Q: The target is a DUF3060 domain-containing protein from Sphingomonas.

Target sequence: MHDFRKLAVMILAPIAASWALPAQAQTEFSGAGENSEIDCNGGTVQVEGASNTLTIRGACTGLNLTGAGNRIVIDLATKSTIQVEGADNQIRWRAPGEARPRISMTGAGNRIMREK

Starting minibinder: SDEEAEKRRLRRRIRRLARALRRIAREIERRERRGDMEKARELAENYRKLAEALEELIRQLNA

Predicted complex (target, then binder):
Amino acid sequence: MHDFRKLAVMILAPIAASWALPAQAQTEFSGAGENSEIDCNGGTVQVEGASNTLTIRGACTGLNLTGAGNRIVIDLATKSTIQVEGADNQIRWRAPGEARPRISMTGAGNRIMREK
Amino acid sequence: SDEEAEKRRLRRRIRRLARALRRIAREIERRERRGDMEKARELAENYRKLAEALEELIRQLNA
């Protein structure tokens, strides 16, 4: 009896760990002058750097950008946020149906617009 | 206090900007060594923009 309970706990522990990870996974990108494609897997993306050109897929729940002169195209989830700190960043976003992200911008010359 | 919480948030933003600036500086050097002067100049322009943002946050922290 006790040995079976120990084995059951061990089996359940990996399962519990796996479902604790997916809800708010965070993808991080750090670069300068790079062209990259990122899959956020339904989570948030943290981007730091300058002069990057990024395509971000995976129905992201958020984008946090710190940088300058970045050009980003991002696929968003129905409920999402975009936060930008920096200068002259351009973010083009898509979302399902009529959904729109909550947007917060600090700095100058940043542009955030829906891509059709 | 609320003031201390705001200062902690400012310090985190400052660290984030400083980290980004160091990375951009390293890439500028790398591009210059490779002779990619057009990209190096673009990065330098964006470096200056972020450096101005960092200076502003430091002023806010010391206000």
């Amino acid at each position: 009896m006790h040995d079976f309970r120990k084995l059951a706990v061990m089996i359940l522990a990996p399962i519990a760990a796996s479902w604790a990870l997916p809800a708010q996974a965070q993808t991080e990108f750090s670069g300068a002058g790079e062209n990259s494609e990122i899959d956020c897997n339904g989570g948030t993306v943290q981007v730091e750097g300058a002069s990057n050109t990024l395509t971000i897929r995976g129905a992201c729940t958020g984008l946090n950008l710190t940088g300058a002169g970045n050009r980003i195209v991002i696929d968003l989830a129905t409920k999402s946020t975009i936060q930008v700190e920096g200068a002259d960043n351009q973010i083009r976003w898509r979302a399902p149906g009529e959904a729109r992200p909550r947007i917060s911008m600090t700095g100058a010359g940043n542009r955030i617009m829906r891509e059709k | 206090s609320d003031e201390e919480a705001e200062k902690r948030r400012l310090r985190r933003r400052i660290r984030r900007l400083a980290r980004a600036l160091r990375r951009i500086a390293r890439e500028i050097e790398r591009r210059e060594r490779r002779g990619d002067m057009e990209k190096a100049r673009e990065l330098a322009e964006n470096y200056r923009k972020l450096a101005e943002a960092l200076e502003e946050l430091i002023r806010q922290l010391n206000a």

All structures and changes in binding here come from prediction, not measurement.

How does swapping L to F at position 43, in the binder's second helix, turn out?

A: It ranks lower than the starting design, which remains the parent. L43 rests against target A32 and A50, whereas the F43 candidate cannot be placed reliably. An aromatic ring may be too bulky here.

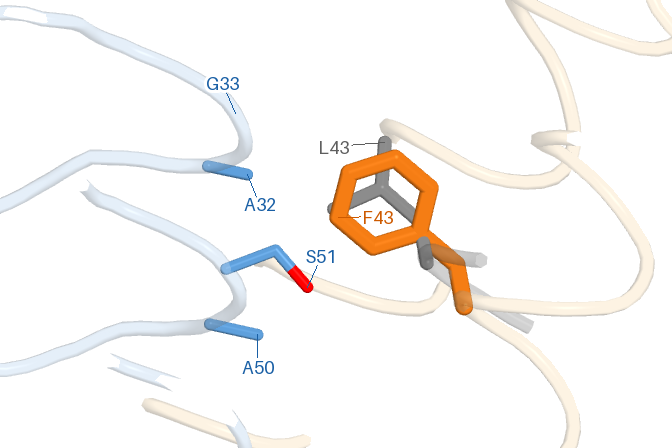
L to F at position 43 near target A32, G33, A50 and S51, with the old side chain gray, the new one orange and target residues blue. These views use one predicted model apiece and draw its polar contacts as dashes; the description keeps to bonds found in a majority of the models.

Q: What about R to K at position 23, in the first helix?

A: Predicted binding is essentially unchanged, so the parent stays. Lysine keeps arginine's packing against target S30 and G31 but loses the hydrogen bond to S30, suggesting that this bond contributes little.

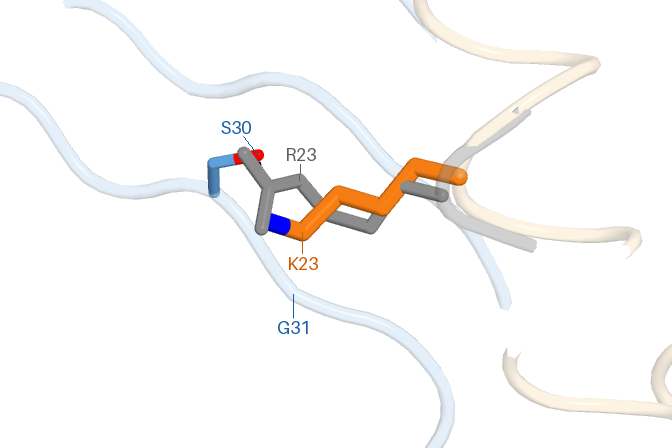
R to K at position 23, with target S30 and G31.

Q: And E to H at position 27, a turn further along?

A: It ranks about level and is not kept. E27 lies against target A32, and histidine reaches G31 too. Elsewhere the first helix gains contacts with target E85 and T106, while binder R23 loses its packing against S30 and G31. These shifts may cancel out.

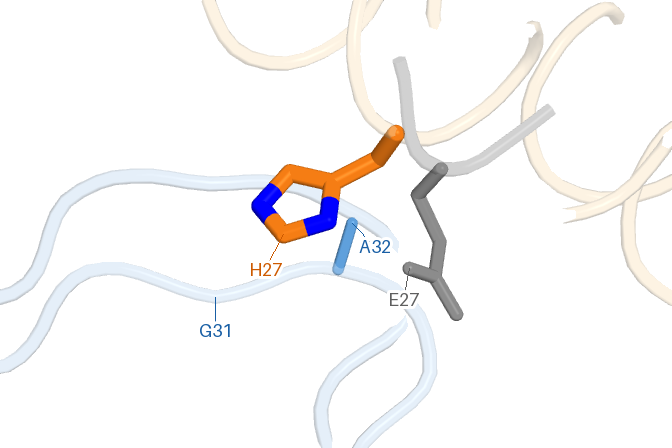
E to H at position 27, with target G31 and A32.

Q: What does L to T at position 43 do?

A: It brings a large predicted loss, and the binder's placement becomes uncertain. Threonine is smaller and more polar than leucine, so it probably covers the methyl groups of target A32 and A50 poorly.

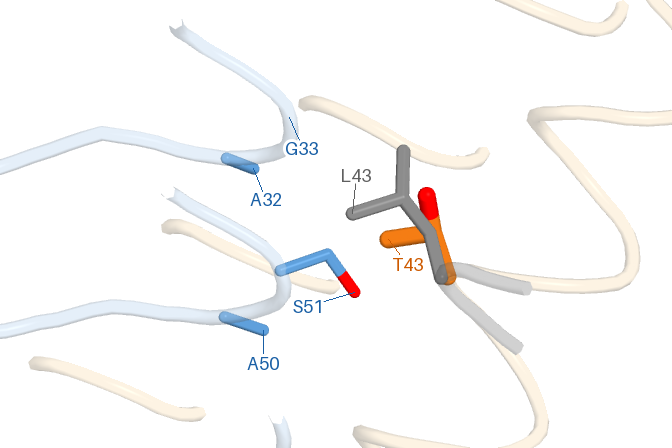
L to T at position 43, with target A32, G33, A50 and S51.

Q: How about K to Y at position 39, in the second helix?

A: Predicted affinity decreases. K39 has no consistent contact with the target, and the tyrosine candidate yields no dependable complex, so the contacts leave this loss unexplained.

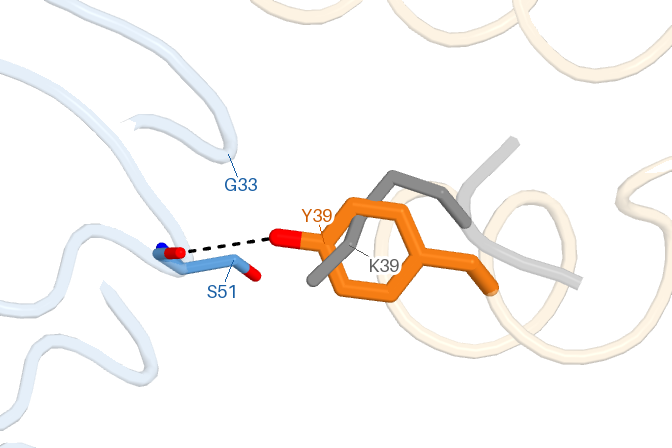
K to Y at position 39, with target G33 and S51.

Q: What happens with L to P at position 17, in the first helix?

A: Predicted binding is sharply reduced. L17 sits against T66 in a target strand; with proline, no clear binding arrangement emerges. Proline lacks the backbone NH used in helical hydrogen bonding, so it probably distorts the helix as well as removing leucine's contact.

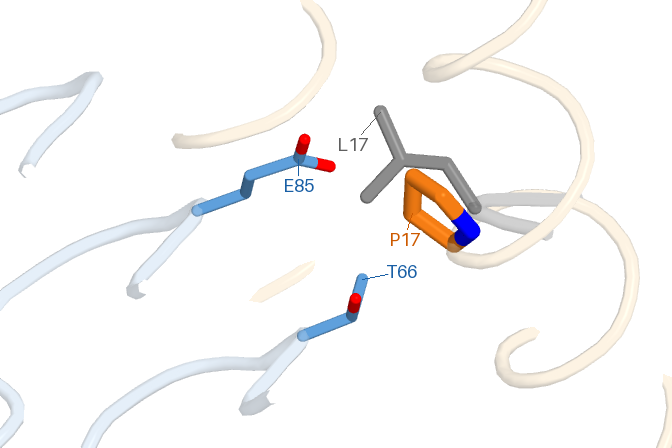
L to P at position 17, with target T66 and E85.

Q: And K to R at position 39?

A: This candidate ranks lower. Arginine keeps the positive charge and only grazes target G33 and S51, where lysine has no lasting contact. That small difference does not account for the result.

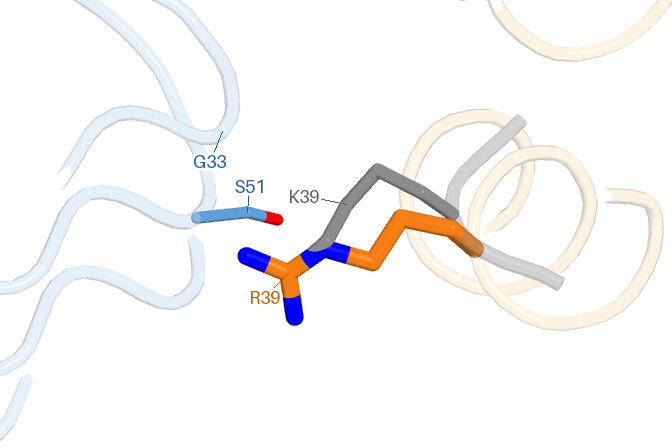
K to R at position 39, with target G33 and S51.

Q: How does L to I at position 43 fare?

A: It gives a large predicted gain and becomes the parent. The side chain keeps target A32 and trades A50 for the loop residue G33. Contacts shift along the first helix too: binder R16 gains a salt bridge to target E85, L17 moves from target T66 to E85, and R23 leaves target S30 for a salt bridge to E48.

Isoleucine is leucine's size but branches nearer the backbone, which may seat the whole binder better. Threonine shares that branching and phenylalanine is also nonpolar, so shape, size and nonpolar character seem to matter together.

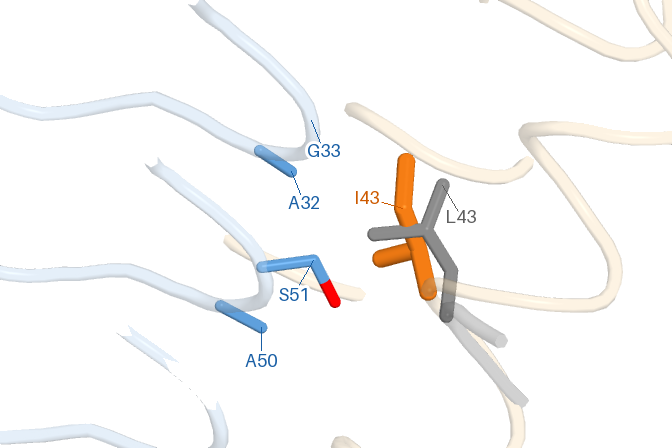
L to I at position 43, with target A32, G33, A50 and S51.

Q: On that parent, what about L to Q at position 50, in the second helix?

A: It ranks far lower. L50 lies over target G67, while the glutamine candidate has no reliable placement. Glycine leaves the strand's backbone exposed, and leucine probably covers that flat spot better than a polar amide that needs hydrogen-bond partners.

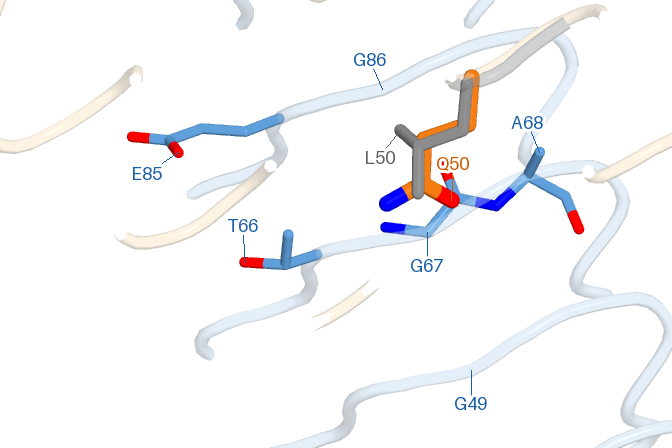
L to Q at position 50, with target G49, T66, G67, A68, E85 and G86.

Q: And E to A at position 42, in the same helix?

A: Predicted binding is reduced. Both side chains merely brush target S51, so the contacts offer no clear cause.

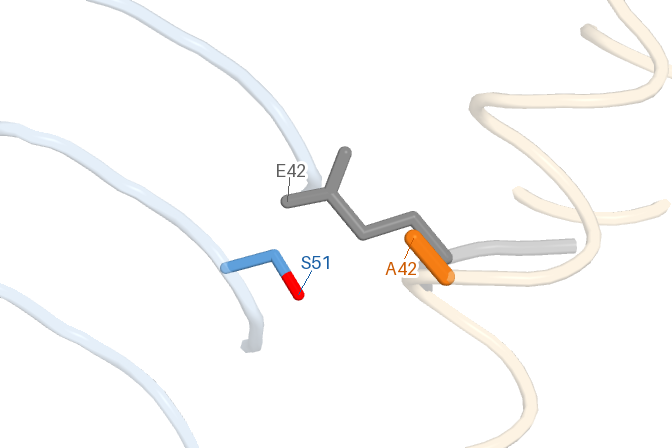
E to A at position 42, with target S51.

Q: What comes of L to V at position 54, further along that helix?

A: The result is a predicted loss. Neither residue consistently touches the target. Valine is shorter and less favorable in helices, so it might weaken the binder's own fold.

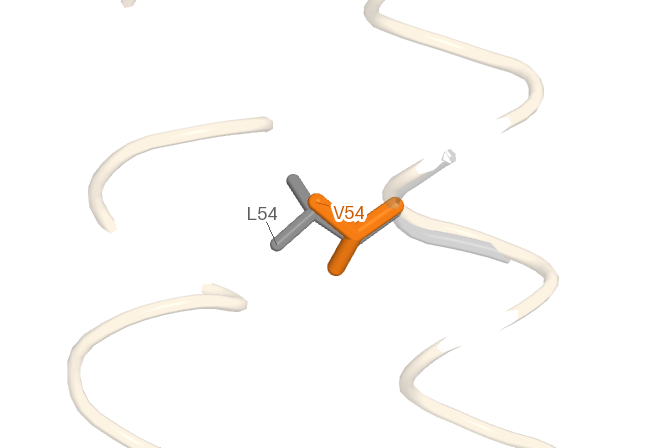
L to V at position 54, with no target residue near enough to draw.

Q: How about A to V at position 20, in the first helix?

A: Predicted affinity increases, and the swap is carried forward. Alanine hardly reaches target E48 and T66, whereas valine packs against both. Its extra methyl groups plausibly fill a gap above these strand residues.

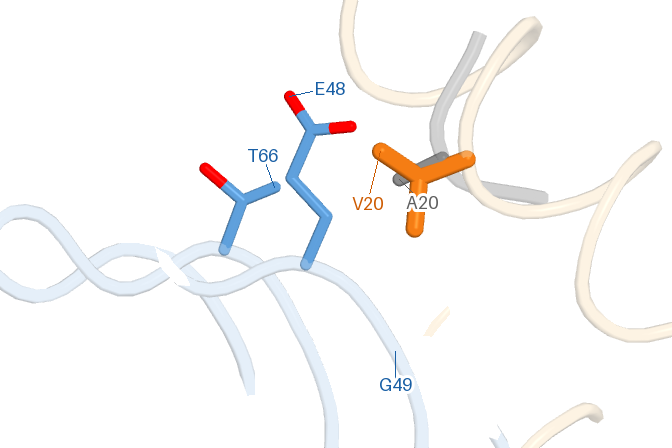
A to V at position 20, with target E48, G49 and T66.

Q: What does R to I at position 13, in the same helix, do?

A: It ranks higher and becomes the parent. R13 packs against target E85 and forms a salt bridge with it. Isoleucine gives up the bridge but contacts both E85 and T106. Binder R9 also gains a hydrogen bond to target T106, while binder K39 and L50 pick up target G33 and A68, respectively. The added packing appears to outweigh the lost charge pair, perhaps because binder R16 still pairs with E85.

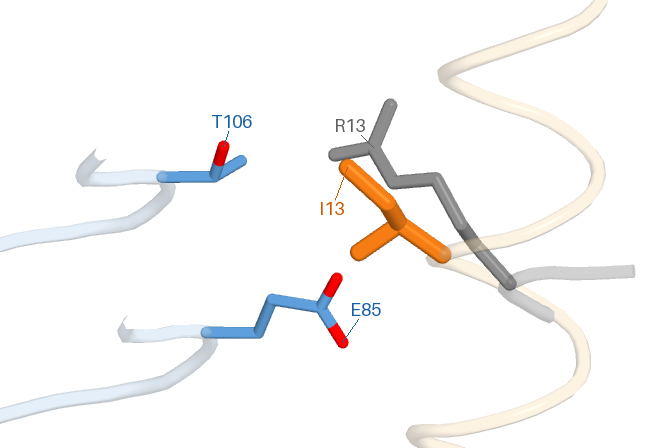
R to I at position 13, with target E85 and T106.

Q: And I to V at position 24, also in the first helix?

A: Predicted affinity holds about steady, and the parent keeps isoleucine. Both residues cover target G49 and A50, so the extra carbon seems dispensable. Binder K39 loses its contact with target G33, and L50 its contact with target G86, at no evident cost.

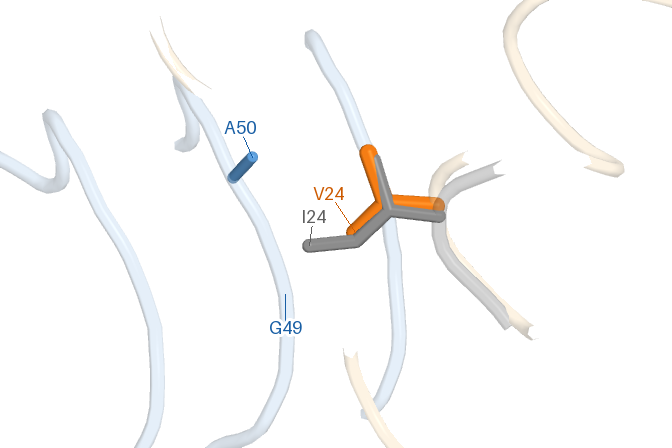
I to V at position 24, with target G49 and A50.

Q: What happens with V to Y at position 20?

A: Predicted affinity decreases steeply. Valine fits against target E48 and T66, but with tyrosine the binding arrangement is unresolved. The space probably has room for more than alanine, yet too little for an aromatic ring.

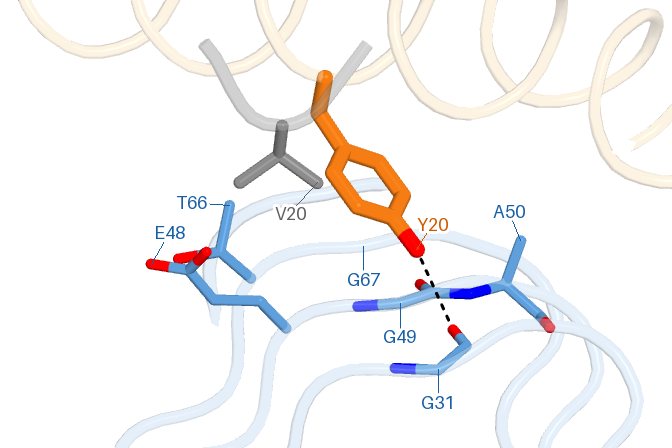
V to Y at position 20, with target G31, E48, G49, A50, T66 and G67.

Q: How does R to K at position 23 fare on the current parent?

A: It again ranks about the same and is not adopted. Arginine now only skims target S30 and E48, while lysine forms a salt bridge with E48. That bridge may add little because binder R19 already pairs with the same glutamate.

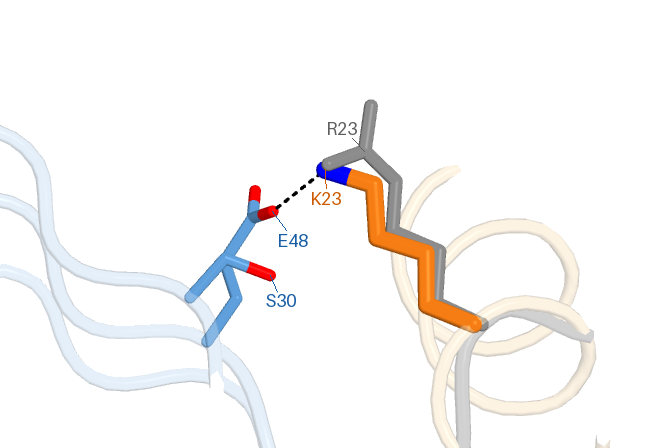
R to K at position 23, with target S30 and E48.

Q: Which design ranks highest overall?

A: The one combining L to I at position 43, A to V at position 20 and R to I at position 13. It ranks far higher than the start, and its interface is predicted with confidence.

Final sequence: SDEEAEKRRLRRIIRRLARVLRRIAREIERRERRGDMEKAREIAENYRKLAEALEELIRQLNA

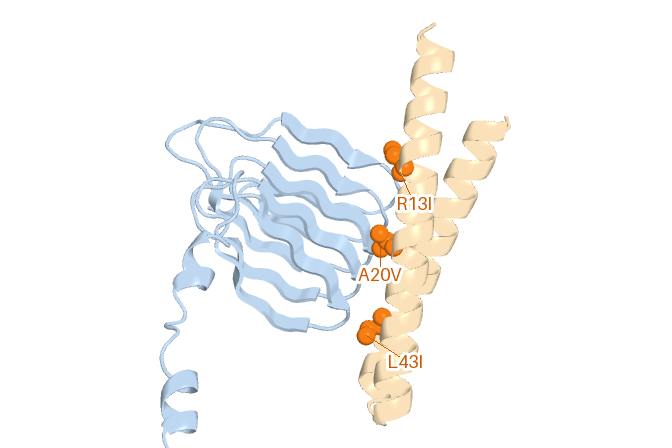
The final complex, with the target pale blue, the binder pale orange and the changed side chains I13, V20 and I43 as orange spheres.

Q: What does this target want from a binder?

A: The predictions favor medium-sized aliphatic side chains against a surface rich in glycine, alanine and threonine. Binder I43 covers target A32 and G33, V20 meets E48 and T66, and I13 meets E85 and T106. Binder L50 covers target G67, A68 and G86, L17 lies against E85, and either isoleucine or valine at position 24 suits G49 and A50.

Around this packing, binder R16, R19 and K49 pair with target E85, E48 and D88, respectively, and binder R9, R31 and N46 supply hydrogen bonds, though no swap tests these residues. Position 23 accepts arginine or lysine, and position 27 glutamate or histidine.

The predictions also favor keeping binder K39, E42 and L54, for less clear reasons. They disfavor aromatic rings at positions 20 and 43, polar replacements at 43 and 50, and proline at 17.